User: I have a 94-residue minibinder designed against cyanophycinase from Actinomycetes.

Target: MKQKQRDAGRKGRLLIIGGAENRTCGSGPLETFAELAGGEDARIVVVTTATEVPEEVAEEYSAVFGRLGVTSVRELRLLGRAAADDAATLRALESATGVLFSGGDQSRLRTLVGSRTNELLQRRLDQEGLVIAGTSAGATAMGHWMILGGHGHEVAASSVKVGPGLGLLDNVLIDMHFNERGRLPRLMSGIALDTRLLGVGIDEDTAIVVGDGRFDVVGTGVVTVVDAGQSTIAYAASDDEPMAMLDVSLHLLPAGCAFQMNDKLPALGDMRGPEEVE

Starting binder: MKRFYSRDAKKPLDALGELFDRAAAEDAEFRRENPDDDAPTHTVDLQVDFEDGQGNVLEVSLSVEFDADDGRIKDARWSLRLLSEEEVEERRRE

Predicted complex (target, then binder):
């Protein structure tokens, strides 16, 4: 059954970022990623498949990680199935301690789905302590289904476009730039297609750190969790008409909060307010 | 207003997943059988009926556009349509 999170007993971690993370100071999600990947001993691969400006993006991440003391940063573009299955690609990924999927157009990540790269990442995440991060397009690609688009204001089947993802995190549907772009309707529309999926909307400069069957929230925004597991869905006659969704639970989790994924239970962790000034 | 109720039924996304798998298989066979084809893409159109436990039928349709060279998905469009009672009867006679 796919209800149980595979990441229980998983040795690696996922860090899933909503987009627009701070790249100037190297604080927040990227600092967390670098530390999980080994700090100064990290060997980071940046996968730029999703972006149209891979040179610029690779340079920015190399600069960020360099400021964090990481001396081993390399880029892989993976612009087709042949590249994703290539032995040199697999060797580079086999030596990595961290892999970061850049933002851009998640439809470009389709070429990786089911590739030897995909299989290698799954194995190393499960068994070898690999840390994988994805931001924006790279974030939604982490699930078995990724959100490819959708801009409707209604909860309707046509308000979301989904396709197969990398399958690195079970039973979730991930959206990004969430509150900033008003994406709750499309996330709800996607969840309505399978209410066993946990909807996870991640704001900009915000991430979930996934491990041990839970996630912890880091960054400056909010993670919105949509749990429709006890919901009744009534679909309309056509896919552009609104659907009814009854008994949906919604959680708003800023940094310091956590979520137990198998039990679908939120937790208030060590939330920190602004420093007091006398 | 007629509605499809999903609580007691197979999920629409399961049906969609099966259609994606079938489309990939059809594209792979097409590319194997047509190595000299010059078209830049190959489109596969599929549909399946998906029933709830209450006699309602939801038609799930998928169109996938594949790159002719490497078989990657370039575009995919899908839709859901709830069949009328007349359409359900017509499908059952087939």
């Amino acid at each position: 059954m796919k209800q149980k999170q595979r990441d229980a007993g998983r040795k690696g971690r996922l860090l899933i970022i909503g987009g627009a993370e701070n790249r100037t100071c190297g604080s927040g999600p990227l600092e967390t990623f670098a530390e999980l990947a080994g700090g100064e001993d990290a060997r980071i691969v940046v996968v730029t498949t999703a972006t149209e400006v891979p040179e610029e993006v690779a340079e920015e991440y190399s600069a960020v990680f360099g400021r964090l003391g990481v001396t081993s940063v390399r880029e892989l573009r993976l612009l087709g199935r042949a590249a994703a299955d290539d032995a040199a690609t697999l060797r580079a990924l086999e030596s990595a301690t961290g892999v970061l999927f850049s933002g851009g157009d998640q439809s470009r990540l389709r070429t990786l789905v089911g590739s030897r790269t995909n299989e290698l990442l799954q194995r190393r995440l499960d068994q070898e302590g690999l840390v994988i991060a994805g931001t924006s397009a790279g974030a939604t690609a982490m699930g078995h289904w990724m959100i490819l688009g959708g801009h409707g204001h209604e909860v309707a089947a046509s308000s979301v476009k989904v396709g197969p993802g990398l399958g690195l995190l079970d039973n979730v549907l991930i959206d990004m730039h969430f509150n900033e772009r008003g994406r709750l309707p499309r996330l709800m529309s996607g969840i309505a297609l399978d209410t066993r999926l946990l909807g996870v909307g991640i704001d900009e400069d915000t991430a979930i750190v996934v491990g041990d069957g839970r996630f912890d929230v880091v960054g400056t925004g909010v993670v919105t969790v949509v749990d429709a597991g006890q919901s009744t869905i009534a679909y309309a006659a056509s896919d552009d008409e609104p659907m009814a969704m009854l008994d949906v639970s919604l959680h708003l989790l800023p940094a310091g909060c956590a979520f137990q994924m198998n039990d679908k239970l939120p937790a208030l962790g060590d939330m920190r307010g602004p420093e007091e000034v006398e | 207003m007629k509605r499809f109720y999903s609580r007691d039924a197979k999920k629409p996304l399961d049906a969609l997943g099966e259609l994606f798998d079938r489309a990939a298989a059809e594209d792979a066979e097409f590319r194997r059988e047509n190595p000299d084809d010059d078209a830049p893409t190959h489109t596969v159109d599929l549909q399946v009926d998906f029933e709830d436990g209450q006699g309602n039928v939801l038609e799930v349709s998928l169109s996938v556009e594949f790159d002719a060279d490497d078989g990657r998905i370039k575009d995919a469009r899908w839709s859901l349509r709830l069949l009328s009672e007349e359409e359900v009867e017509e499908r059952r006679r087939e």

How does it sit?

Expert: All structures and effects here come from computation, not from experiment. The binder's first strand runs along target I233 to A236, making backbone hydrogen bonds through F4 and S6. Its first helix rests L13, L16 and F20 against target W145. On its fourth strand, D75 forms a salt bridge with target K161, and W78 lies against target A157, V162 and L193. Each round is compared with the template, meaning the best design so far.

User: Is L16A an upgrade over the starting binder?

Expert: No, it's predicted to be a sideways move. Binder L16, in the first helix, leans on target W145, while alanine loses that contact and only grazes target L193. The neighbouring L13 and F20 may cover the tryptophan well enough to compensate. The template stays as it is.

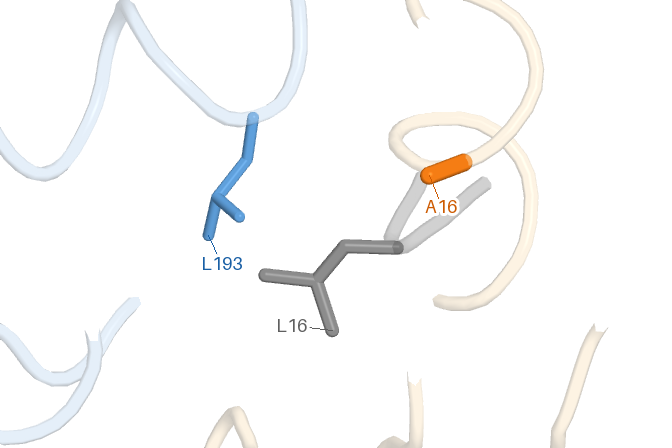
L16A near target L193, with the old binder laid onto the new pose, the old side chain gray, the new one orange and the target blue. Each close-up shows one of several predicted models, with close polar atoms joined by dashes; a bond that most other predictions lack is treated as absent in the text.

User: Can you tell me whether W78Y damages the interface?

Expert: No, it's expected to benefit binding. On the fourth strand, tyrosine keeps tryptophan's contact with target V162, gives up A157 and L193, and hydrogen bonds to the target backbone at V160 and V162. Those bonds probably outweigh the losses, which include binder L80's contact with target Y235 and L82's backbone bond with target A237. W78Y enters the template.

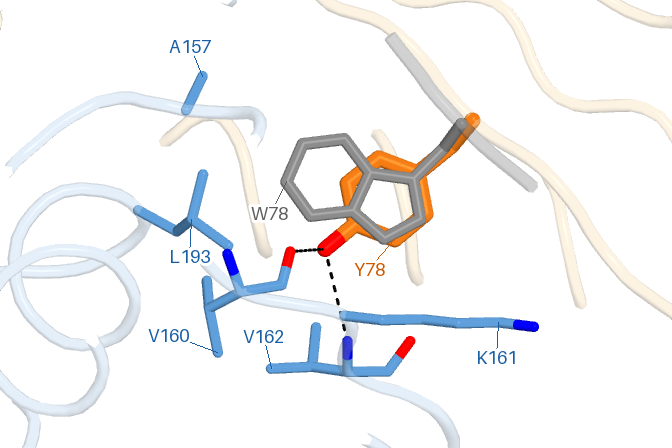
W78Y with target A157, V160, K161, V162 and L193.

User: Gain, loss or no change from R72T?

Expert: A predicted gain. In the current template, this loop arginine has no lasting contact with the target. Threonine settles against target R81 and T111, and a short, neutral side chain plausibly suits a spot beside a positive charge better. R72T is carried forward.

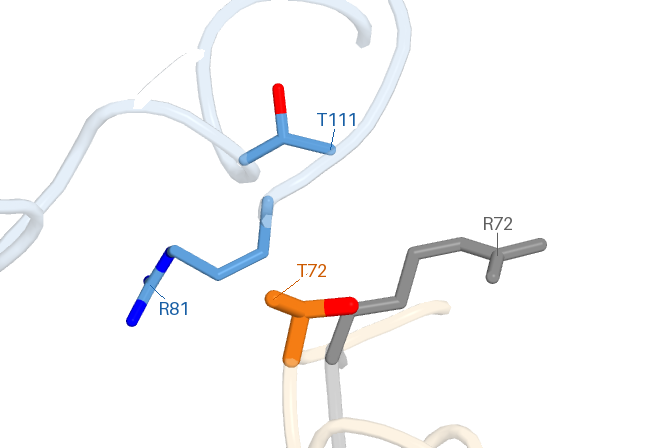
R72T with target R81 and T111.

User: Would the R7G variant bind better or worse than the template?

Expert: Far worse, by prediction. Binder R7, in the loop after the first strand, lies against target Q230 and hydrogen bonds to its backbone. The glycine variant can't be placed reliably on the target, so its contacts are unknown. Losing that anchor and loosening the loop could both contribute. R7 stays.

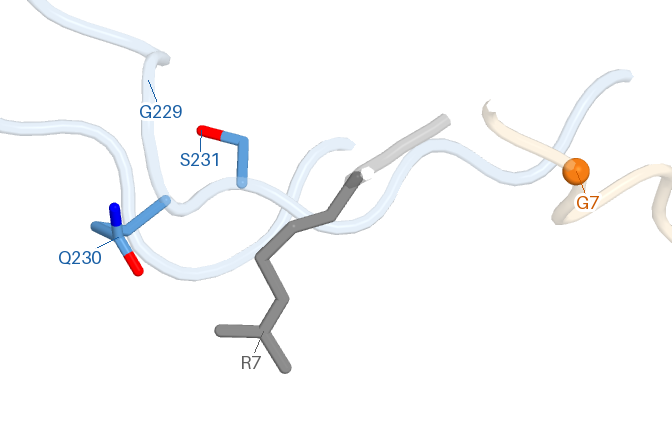
R7G laid onto the earlier design's pose, with target G229, Q230 and S231.

User: Before I put A76H on the order sheet, does it hurt binding?

Expert: No, it's predicted to help. Alanine on the fourth strand offers only a backbone hydrogen bond to target K161. Histidine keeps it, rests against that lysine, and hydrogen bonds to target R110 and the backbone of V162. Its ring can both donate and accept hydrogen bonds, which seems to suit this site. Elsewhere, binder S6 gains a backbone bond with target I233, and K74 loses one to target R110. A76H joins the template.

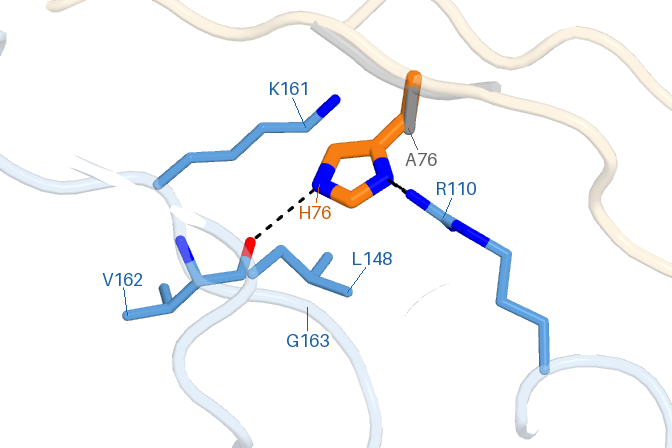
A76H with target R110, L148, K161, V162 and G163.

User: Is H76F an upgrade over that?

Expert: No, it's a predicted downgrade. Phenylalanine keeps the backbone bond and touches target L148, K161, V162 and G163, but can't make histidine's two side-chain hydrogen bonds. Binder K74 regains its bond to target R110, yet that and the wider packing apparently don't make up the difference. H76 stays.

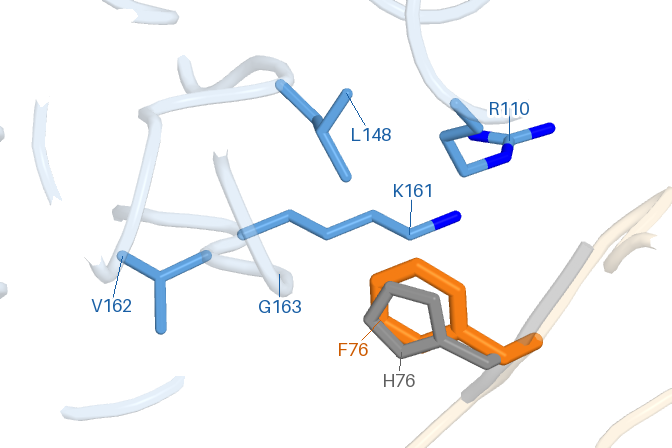
H76F with target R110, L148, K161, V162 and G163.

User: Does F4L damage the interface?

Expert: No, binding is expected to hold. Binder F4, on the first strand, meets target Y235 through packing and a backbone bond, whereas leucine sits against target T232. Binder Y5 moves from target A234 to I233, R3 and S6 each lose a contact, and L58 reaches target Y235. The trades seem to cancel, and the template keeps F4.

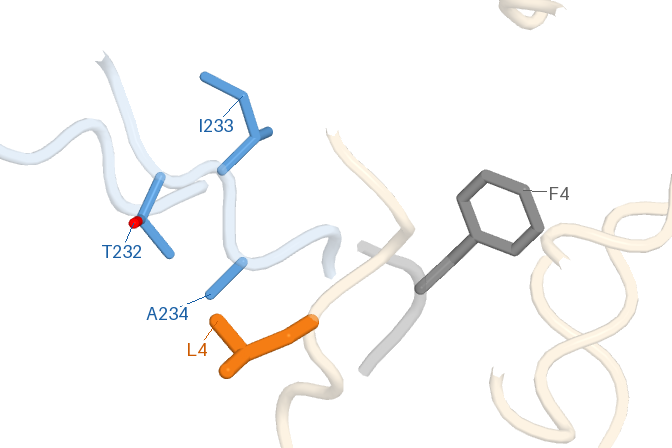
F4L with target T232, I233 and A234, the old binder laid onto the new pose.

User: Gain, loss or no change from L13W?

Expert: A predicted loss. Binder L13, in the first helix, fits among target W145, L193 and D194. Tryptophan keeps the latter two and the backbone bond with L193 but loses W145, while binder P12 comes away from target L193. The larger ring probably fits this space poorly. L13 stays.

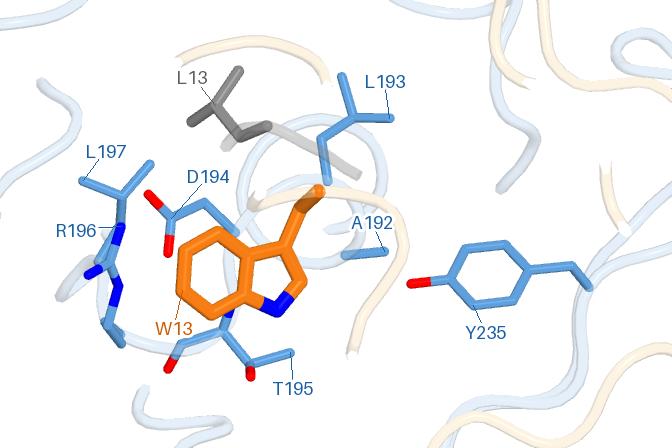
L13W with target A192 to L197 and Y235.

User: Would R3Y bind better or worse than the template?

Expert: Neither; it's modelled as about the same. Arginine on the first strand lies along target A234 and Y235, and tyrosine does likewise while adding A236. This suggests the positive charge matters little here. The mutation isn't kept.

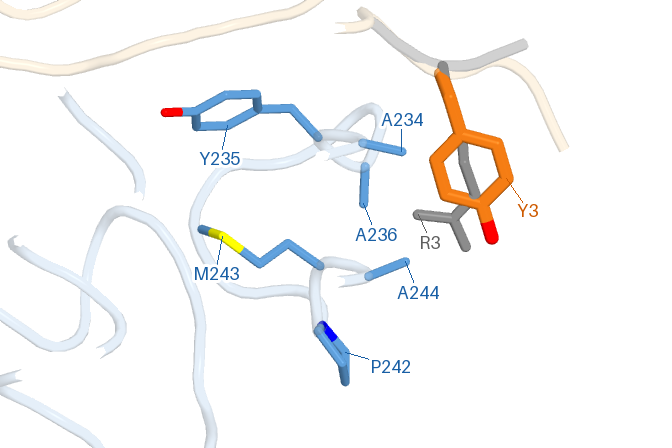
R3Y with target A234 to A236 and P242 to A244.

User: Before I order T72V, does it hurt binding?

Expert: No, the prediction is essentially neutral. Valine is close to threonine in shape, keeps the loop's contacts with target R81 and T111, and adds target R110. A compact shape therefore seems to matter more than the hydroxyl. The template keeps T72.

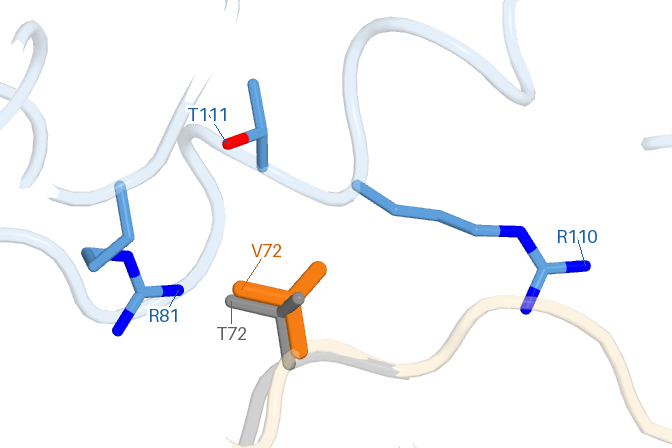
T72V with target R81, R110 and T111.

User: Is H76S an upgrade over the template?

Expert: No, it's computed to be a downgrade. Serine retains only the backbone bond to target K161, losing histidine's packing and its bonds to target R110 and V162. Binder K74 again picks up target R110, but polarity alone appears insufficient at position 76 without the reach. H76 stays.

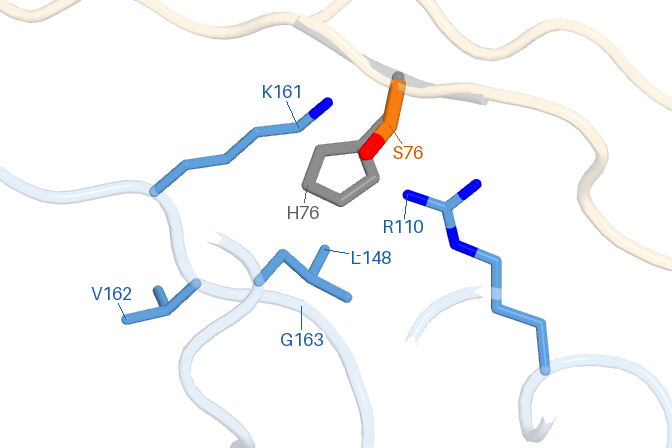
H76S with target R110, L148, K161, V162 and G163.

User: Can you tell me whether F4M damages the interface?

Expert: No, predicted binding holds. Methionine preserves both the packing and the first strand's backbone bond with target Y235, although binder L80 loses touch with that tyrosine. An aromatic ring seems unnecessary at position 4. The template is unchanged.

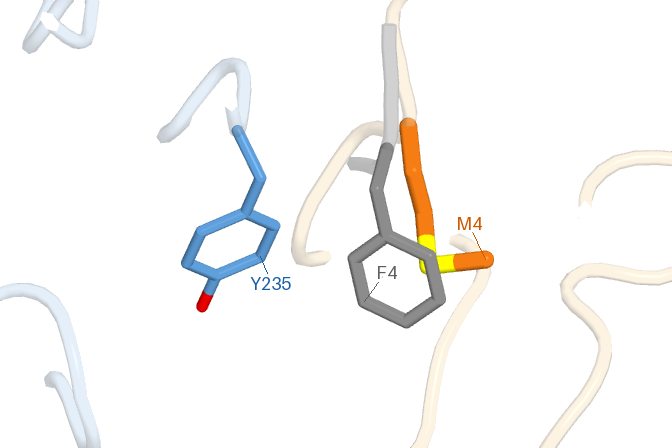
F4M with target Y235.

User: Gain, loss or no change from D52N?

Expert: A predicted gain. The loop aspartate has no stable target contact, and asparagine only brushes target Y235, so direct contact hardly explains it. Elsewhere, binder K11 gains a hydrogen bond to target T195, L58 meets target Y235, and S79 meets target D239. The first strand loses its contacts with target A234 and its backbone bond with Y235. Removing a negative charge may let the binder settle differently, but that is uncertain. D52N enters the template.

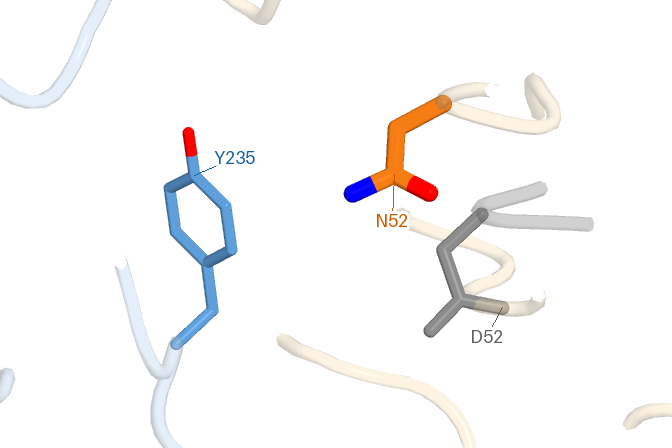
D52N with target Y235.

User: Would L16Q bind better or worse than the template?

Expert: Far worse, according to the prediction. Leucine in the first helix rests on target W145, while glutamine only skims target W145 and V162, and the whole binder shifts. Binder F4 re-engages target Y235, but K11, L58 and Y78 lose their contacts with target T195, Y235 and K161 respectively. Since alanine is tolerated in an earlier template, the likely problem is a polar amide in a hydrophobic patch, more than the missing leucine. L16 stays.

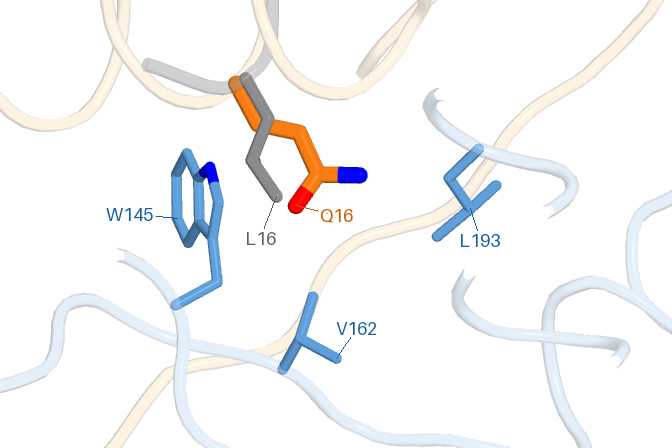
L16Q with target W145, V162 and L193.

User: Which design comes out best overall?

Expert: The one carrying D52N/R72T/A76H/W78Y. It is predicted to bind far better than the start, and its interface is modelled with confidence.

Final binder: MKRFYSRDAKKPLDALGELFDRAAAEDAEFRRENPDDDAPTHTVDLQVDFENGQGNVLEVSLSVEFDADDGTIKDHRYSLRLLSEEEVEERRRE

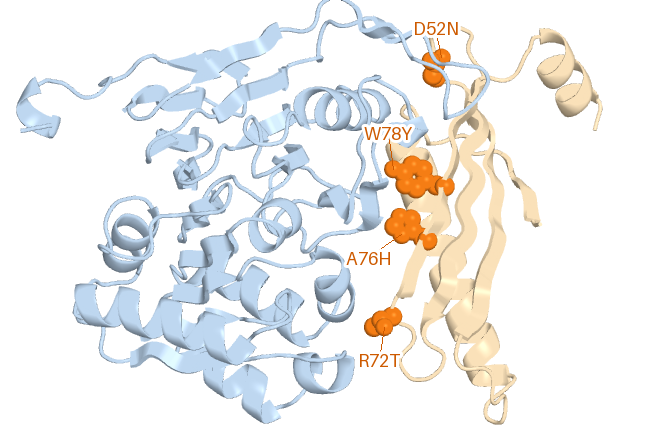
The final complex, with the target pale blue, the binder pale orange and the side chains that differ from the start as orange spheres.

User: So what does this target want from a binder?

Expert: The predictions favor a hydrophobic helix face, binder L13, L16 and F20, over target W145. On the fourth strand they favor rings that can also hydrogen bond, with H76 and Y78 reaching the target backbone at V160 and V162, and H76 also engaging target R110. They prefer a compact threonine or valine at binder position 72, and asparagine over aspartate at 52. Binder D14 and D75 form salt bridges with target R196 and K161, though no round tests them.

Binder positions 3 and 4 tolerate the substitutions tried. R7 is worth keeping, given the result with glycine, even though it isn't among the final interface contacts. The predictions also argue against tryptophan's bulk at 13, polar glutamine at 16, and side chains at 76 that are too short or too nonpolar to make histidine's hydrogen bonds.